Scientist: The target is dihydroneopterin triphosphate pyrophosphatase from Pseudomonadota. The site spans helices, strands and loops, mixing arginines with exposed aromatic residues and prolines.

The target sequence is: MKKANKRPESVLVVVYTTAGDILMLRRTRPGDFWQSVTGSLEWGESAAQAARRELYEETGIMAGGALFDLACQEIFPILPAWRSRYAANTHTNTEHWFAVMLPFRRQPRLHRQEHADYRWVSYAQALRLASSWTNRKAIRHLFGETA

Our starting minibinder, 94 residues long, is: NEIQEVISRIDAIDPDSPVHQQAGQVRHNIEAGSYEGDDPEDQEAVLRDLREQLDQLERDIERLREVPEEFIELMRELLRLLRRRFRRLRRKFQ

The predicted pose of the binder on its target:
Amino acid sequence: MKKANKRPESVLVVVYTTAGDILMLRRTRPGDFWQSVTGSLEWGESAAQAARRELYEETGIMAGGALFDLACQEIFPILPAWRSRYAANTHTNTEHWFAVMLPFRRQPRLHRQEHADYRWVSYAQALRLASSWTNRKAIRHLFGETA
Amino acid sequence: NEIQEVISRIDAIDPDSPVHQQAGQVRHNIEAGSYEGDDPEDQEAVLRDLREQLDQLERDIERLREVPEEFIELMRELLRLLRRRFRRLRRKFQ
């Protein structure tokens, strides 16, 4: 009857290749919003489990042993108008960062209701495309000191 | 595209500035808010919250000290572009 409260934890999964190509997905809505794989944790799910699930749901990619935890997170406030979706006294969301390294580019199987397009882009291009500041920060964390 | 160009220039000066991260969150909220439900009361609450976030961002930009003048100018331009996006959202809800 009541909708389950959203969990105030999410994952961000940066998918890249050994050659340094980064997968970016373009949202169906808004159509000019580009992002890495992202989504909220379900109740009873670890962050790693959510990362694998979201990756598969959004791209059709099964990470296997290629998924790794960046051991980093970012916390950001939840807009007051959206707080009714969460349990009482929930003010922030915690985004956990993961990465998946692939040997070569793959064509993702997109969930078209969520994403309309994809691109494999360079590090510099990914920073220009990523709409979310946490997405850009995670990409810089992963690549910036080695670039 | 105009917003991304300004963001890139700010990133070149200080990508981790708290006020820049704040602006990034406001941008995200405006973009996400454009797809919030069809209930007019929810839409009006979103607009009210976004307006307050823009106003707070403006106050925080104007309180900046000991940063390059170019950084302040870019943050003001970013705020202008964000307010334009907000006005587009408000019209869409009307």

Colleague: The structures and the effects of the substitutions all come from computation, with none measured experimentally.

Scientist: What happens if the binder takes asparagine 29 to serine together with glutamine 53 to methionine?

Colleague: The calculation strongly disfavors the pair. Binder Asn29 rests against target Leu79 and Trp82, while Gln53 only grazes that leucine. Serine may be too short to fill the space, but the variant has no reliable placement, and neither substitution can be blamed separately.

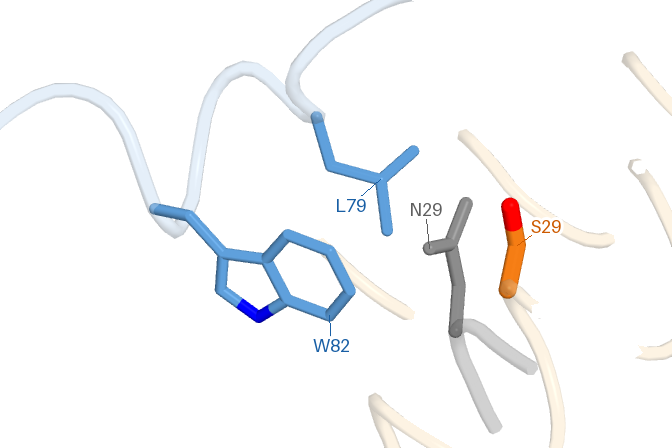
Asparagine 29 to serine, with the old side chain gray, the new one orange, and target Leu79 and Trp82 blue. Here and below, any dashes link polar atoms that lie close in one sampled model; the text follows the consensus of the predictions, so the two can differ.

Scientist: What about glutamate 31 to leucine?

Colleague: It underperforms the starting design in silico. Binder Glu31 touches target Phe33 and lies near the similarly charged target Asp32. Leucine should remove that repulsion, yet its position is uncertain, and the contacts don't explain the result.

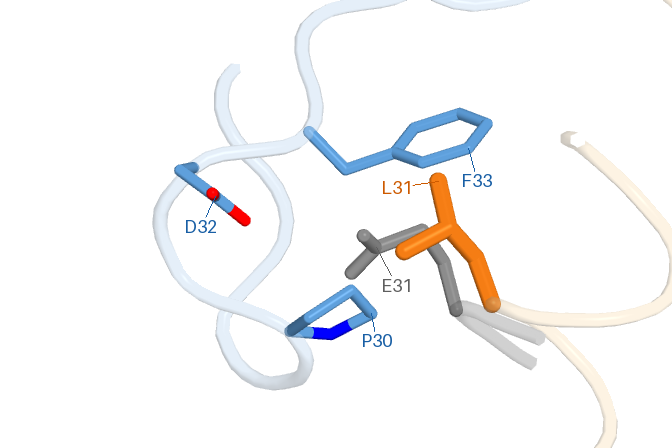
Glutamate 31 to leucine, beside target Pro30, Asp32 and Phe33.

Scientist: And tyrosine 35 to isoleucine?

Colleague: That is predicted to impair binding greatly. Tyr35, in binder helix 2, lies against target Arg29 and Pro30. No dependable arrangement emerges with isoleucine, perhaps because a short, branched chain cannot replace a broad ring.

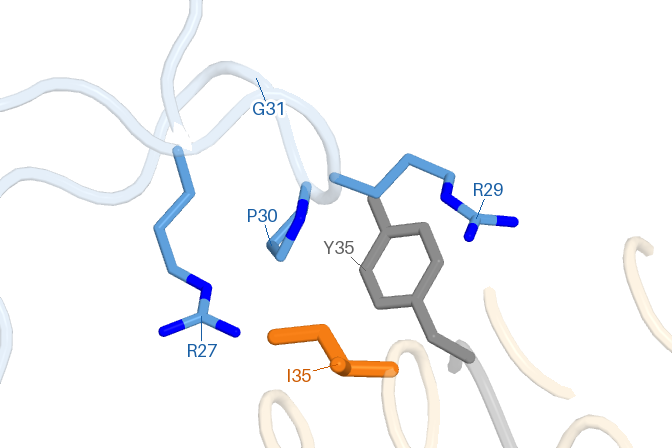
Tyrosine 35 to isoleucine, with target Arg27, Arg29, Pro30 and Gly31.

Scientist: How does isoleucine 7 to glutamate fare in helix 1?

Colleague: It is heavily disfavored by the calculation. Binder Ile7 leans on target Arg136. Glutamate could in principle pair with arginine, but the complex becomes uncertain, suggesting that nonpolar contact suits this position better.

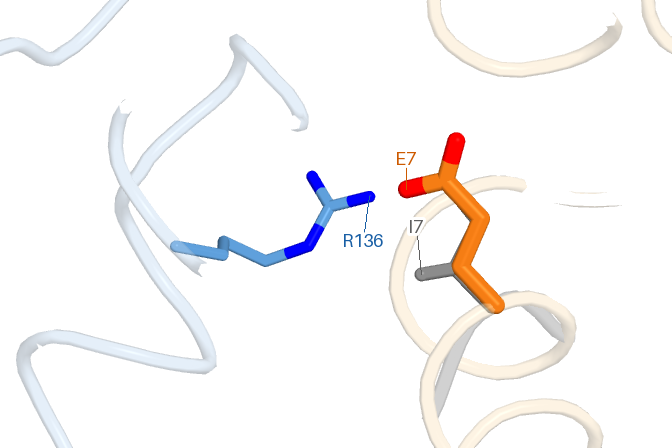
Isoleucine 7 to glutamate, overlaid on the earlier pose near target Arg136.

Scientist: What does aspartate 49 to serine do in helix 3?

Colleague: Predicted binding is much impaired. Binder Asp49 contacts target Leu79 and Pro80 and hydrogen-bonds to the backbone of target Ala81. Serine may not reach that backbone, though the model is too uncertain to show this.

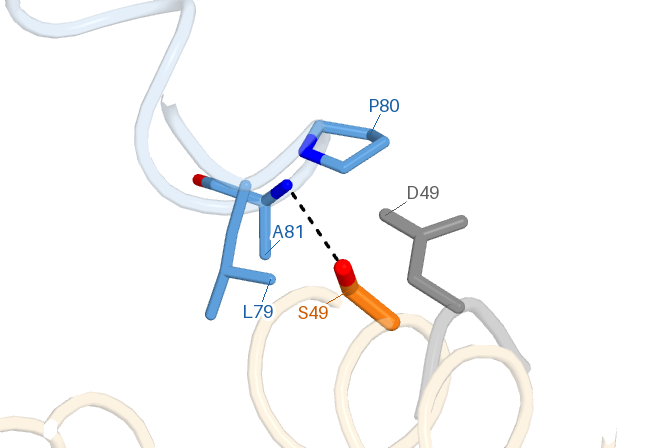
Aspartate 49 to serine, beside target Leu79, Pro80 and Ala81.

Scientist: Suppose glutamine 21 to arginine accompanies glutamate 31 to leucine?

Colleague: This variant underperforms in silico. Binder Gln21 originally meets target Trp133, and binder Glu31 meets target Phe33. The new contacts are unresolved, and since Leu31 also underperforms alone, arginine's effect is unclear.

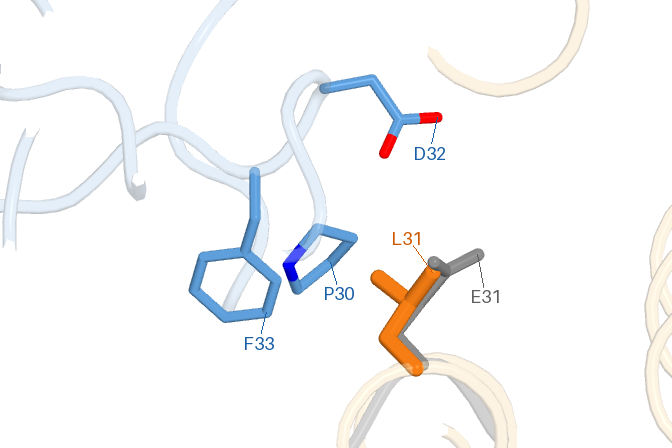
Glutamate 31 to leucine in this pair, with target Pro30, Asp32 and Phe33.

Scientist: And isoleucine 7 to valine with glutamate 36 to tyrosine?

Colleague: The calculation disfavors them sharply. Valine shortens the side chain facing target Arg136. Tyrosine removes the charge of Glu36, a binder loop residue that touches and hydrogen-bonds to target Trp82 and forms a salt bridge with target Arg85. Either change could explain why the binder cannot be placed reliably.

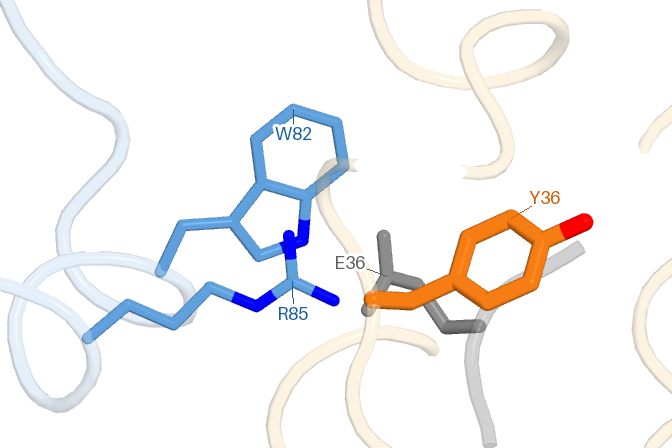
Glutamate 36 to tyrosine, near target Trp82 and Arg85.

Scientist: What about glutamine 53 to glutamate?

Colleague: It is predicted to improve binding, giving a new best design so far. In binder helix 3, Glu53 settles against target Leu79, which glutamine only brushed. Elsewhere, binder Asn1 gains a hydrogen bond to target Asp32, binder Val46 meets target Trp82, and binder Asp16 replaces Asp11 as the partner of target Arg140. Glu53 forms no salt bridge, so the benefit may come from a shift in seating.

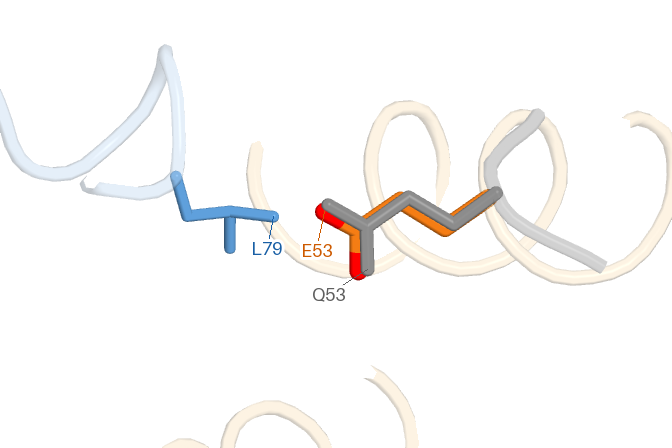
Glutamine 53 to glutamate, beside target Leu79.

Scientist: Keeping Glu53, how does glutamate 36 to leucine compare?

Colleague: It underperforms by a wide margin in silico. Leucine might still cover target Trp82 but cannot keep the salt bridge to target Arg85. That loss is a plausible cause, although the new geometry is uncertain.

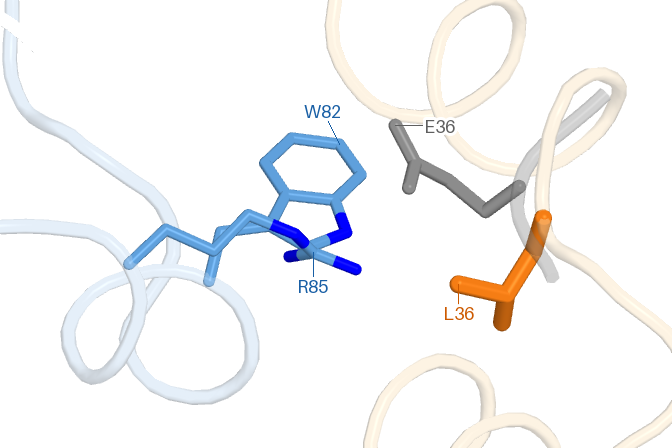
Glutamate 36 to leucine, overlaid on the earlier pose with target Trp82 and Arg85.

Scientist: And aspartate 42 to glutamate?

Colleague: A large impairment of binding is predicted. Asp42, in binder helix 3, has no consistent target contact, and the variant has no trustworthy placement. The contacts offer no explanation.

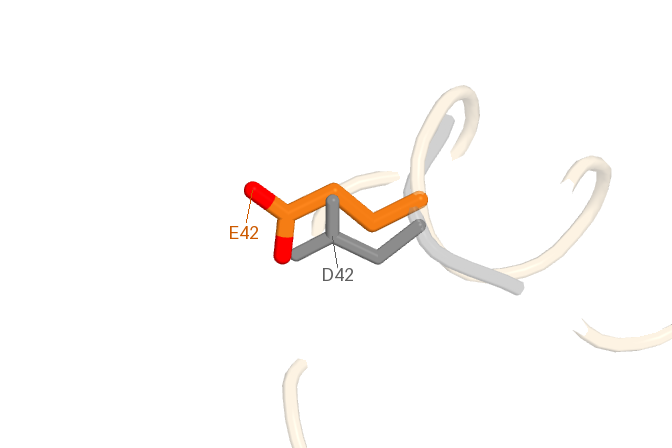
Aspartate 42 to glutamate, with no target residue close enough to draw.

Scientist: What comes of histidine 20 to tryptophan?

Colleague: It is strongly disfavored by the calculation. His20, in binder helix 2, only skims target Arg136. The larger ring may crowd this spot, but no clear structure confirms that.

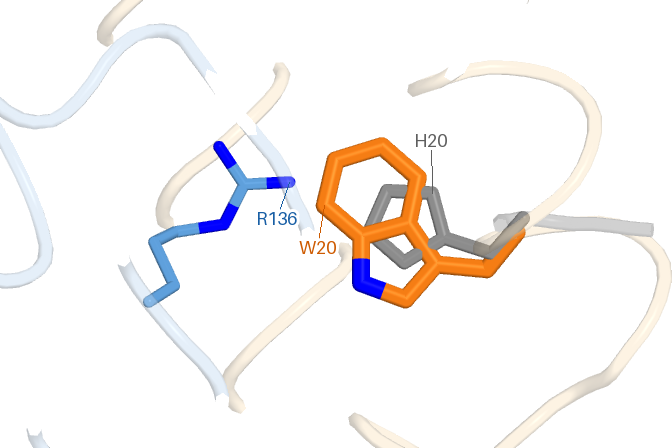
Histidine 20 to tryptophan, near target Arg136.

Scientist: How about glutamate 36 to alanine plus leucine 50 to tryptophan?

Colleague: Together they greatly underperform in silico. Alanine gives up the charge facing target Arg85 and offers target Trp82 less surface, while tryptophan adds bulk where binder Leu50 meets target Leu79. The complex is poorly defined, and either could be responsible.

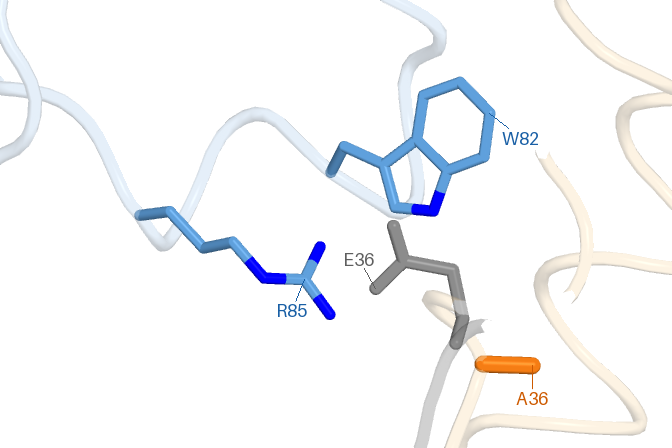
Glutamate 36 to alanine, overlaid on the earlier pose with target Trp82 and Arg85.

Scientist: And the binder's arginine 27 to tyrosine?

Colleague: The calculation favors it, so it joins Glu53 in the best design so far. Tyrosine keeps this helix 2 position against target Ser131, though arginine's hydrogen bond to that backbone disappears. Target Arg140 returns from binder Asp16 to Asp11, and binder Asn29 leaves target Leu79. A neutral ring may suit this arginine-rich region better than another positive charge.

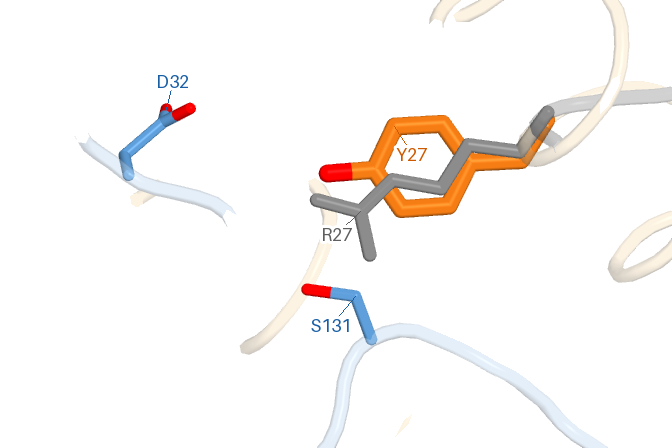
Arginine 27 to tyrosine, with target Asp32 and Ser131.

Scientist: From there, what does isoleucine 7 to aspartate do?

Colleague: It is predicted to impair binding severely. Binder Ile7 now only grazes target Arg136, yet aspartate leaves the docking uncertain. As with glutamate, losing nonpolar bulk may matter, possibly within the binder itself.

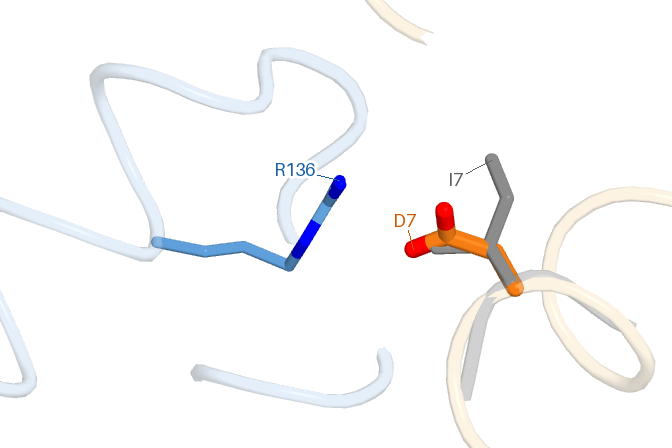
Isoleucine 7 to aspartate, overlaid on the earlier pose near target Arg136.

Scientist: What about glutamine 4 to phenylalanine?

Colleague: The calculation heavily disfavors it. Gln4, in binder helix 1, hydrogen-bonds to the target backbone at Arg128 and Ala130 and touches target Ser131. Phenylalanine's ring cannot make those bonds, which probably explains the lack of a dependable fit.

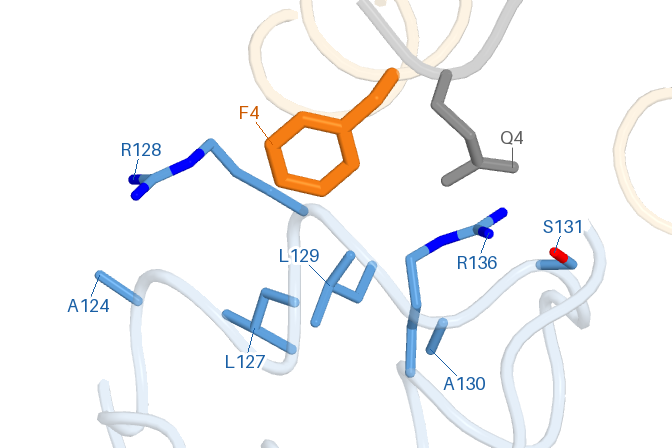
Glutamine 4 to phenylalanine, with target residues including Arg128, Ala130 and Ser131.

Scientist: And tyrosine 35 to phenylalanine?

Colleague: Predicted binding is essentially unchanged, so Tyr35 stays. Tyrosine here contacts target Arg29, while phenylalanine covers target Arg27, Arg29 and Pro30. Given the isoleucine result, the ring seems more important than the hydroxyl.

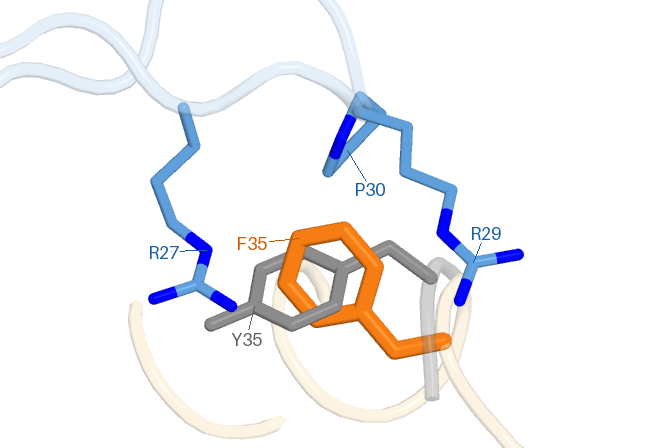
Tyrosine 35 to phenylalanine, beside target Arg27, Arg29 and Pro30.

Scientist: What happens with glutamate 31 to leucine and aspartate 42 to glutamate together?

Colleague: They far outperform the best design so far in silico, and both are kept. Binder Leu31 retains contact with target Phe33, adds target Pro30 and removes the like charge near target Asp32. Binder Glu42, like aspartate, has no consistent target contact. Binder His28 and Glu36 gain hydrogen bonds to target Ser132 and Trp82 respectively, binder Ser34 meets target Pro30, and binder Pro15 leaves target Arg140.

Leucine plausibly suits that nonpolar patch, but each substitution is disfavored alone in an earlier design. The gain may depend on their pairing, on the substitutions already kept, or both.

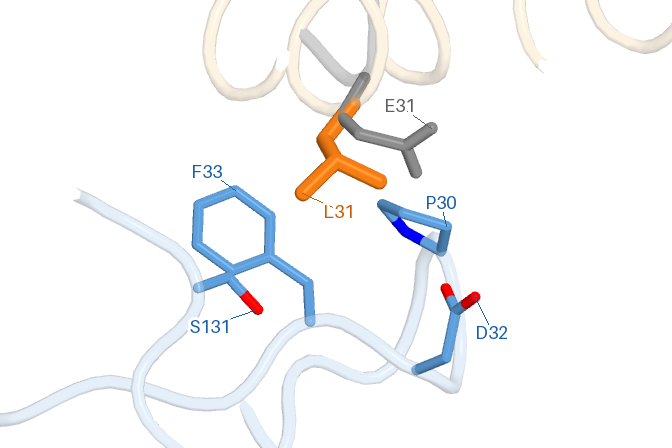
Glutamate 31 to leucine, with target Pro30, Asp32, Phe33 and Ser131.

Scientist: Which design is best overall?

Colleague: The one carrying Tyr27, Leu31, Glu42 and Glu53. It has a confidently modelled interface and far outperforms the start in silico.

Its sequence is: NEIQEVISRIDAIDPDSPVHQQAGQVYHNILAGSYEGDDPEEQEAVLRDLREELDQLERDIERLREVPEEFIELMRELLRLLRRRFRRLRRKFQ

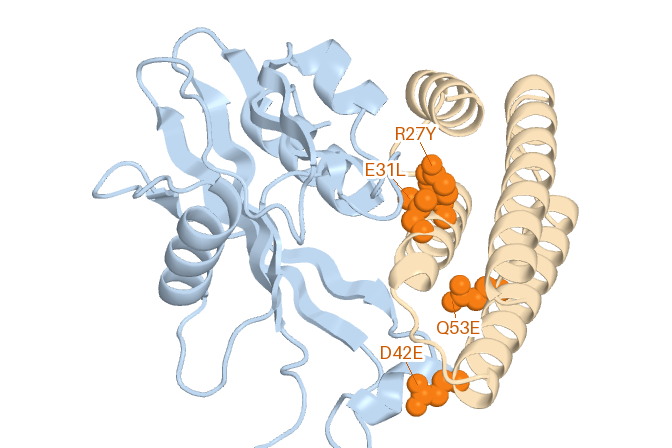
The final complex, with the target pale blue, the binder pale orange and side chains that differ from the start as orange spheres.

Scientist: So what does this target want from a binder?

Colleague: The predictions favor polar side chains that reach the target backbone, as binder Gln4 and Asp49 do. They also favor well-placed acids: binder Glu36 pairs with target Arg85, and binder Asp11, which no variant tests, with target Arg136 and Arg140.

Binder helix 2 carries much of the interface, with Gln21 and Gln25 against target Trp133, while helix 3 covers target Leu79. On the binder, the calculation prefers an aromatic ring at 35, tyrosine over arginine at 27 and glutamate at 53. Leucine at 31 is favored only alongside Tyr27, Glu42 and Glu53.

The predictions argue against acids at binder position 7, phenylalanine at 4, tryptophan at 20, isoleucine at 35, serine at 49 and removing the charge at 36.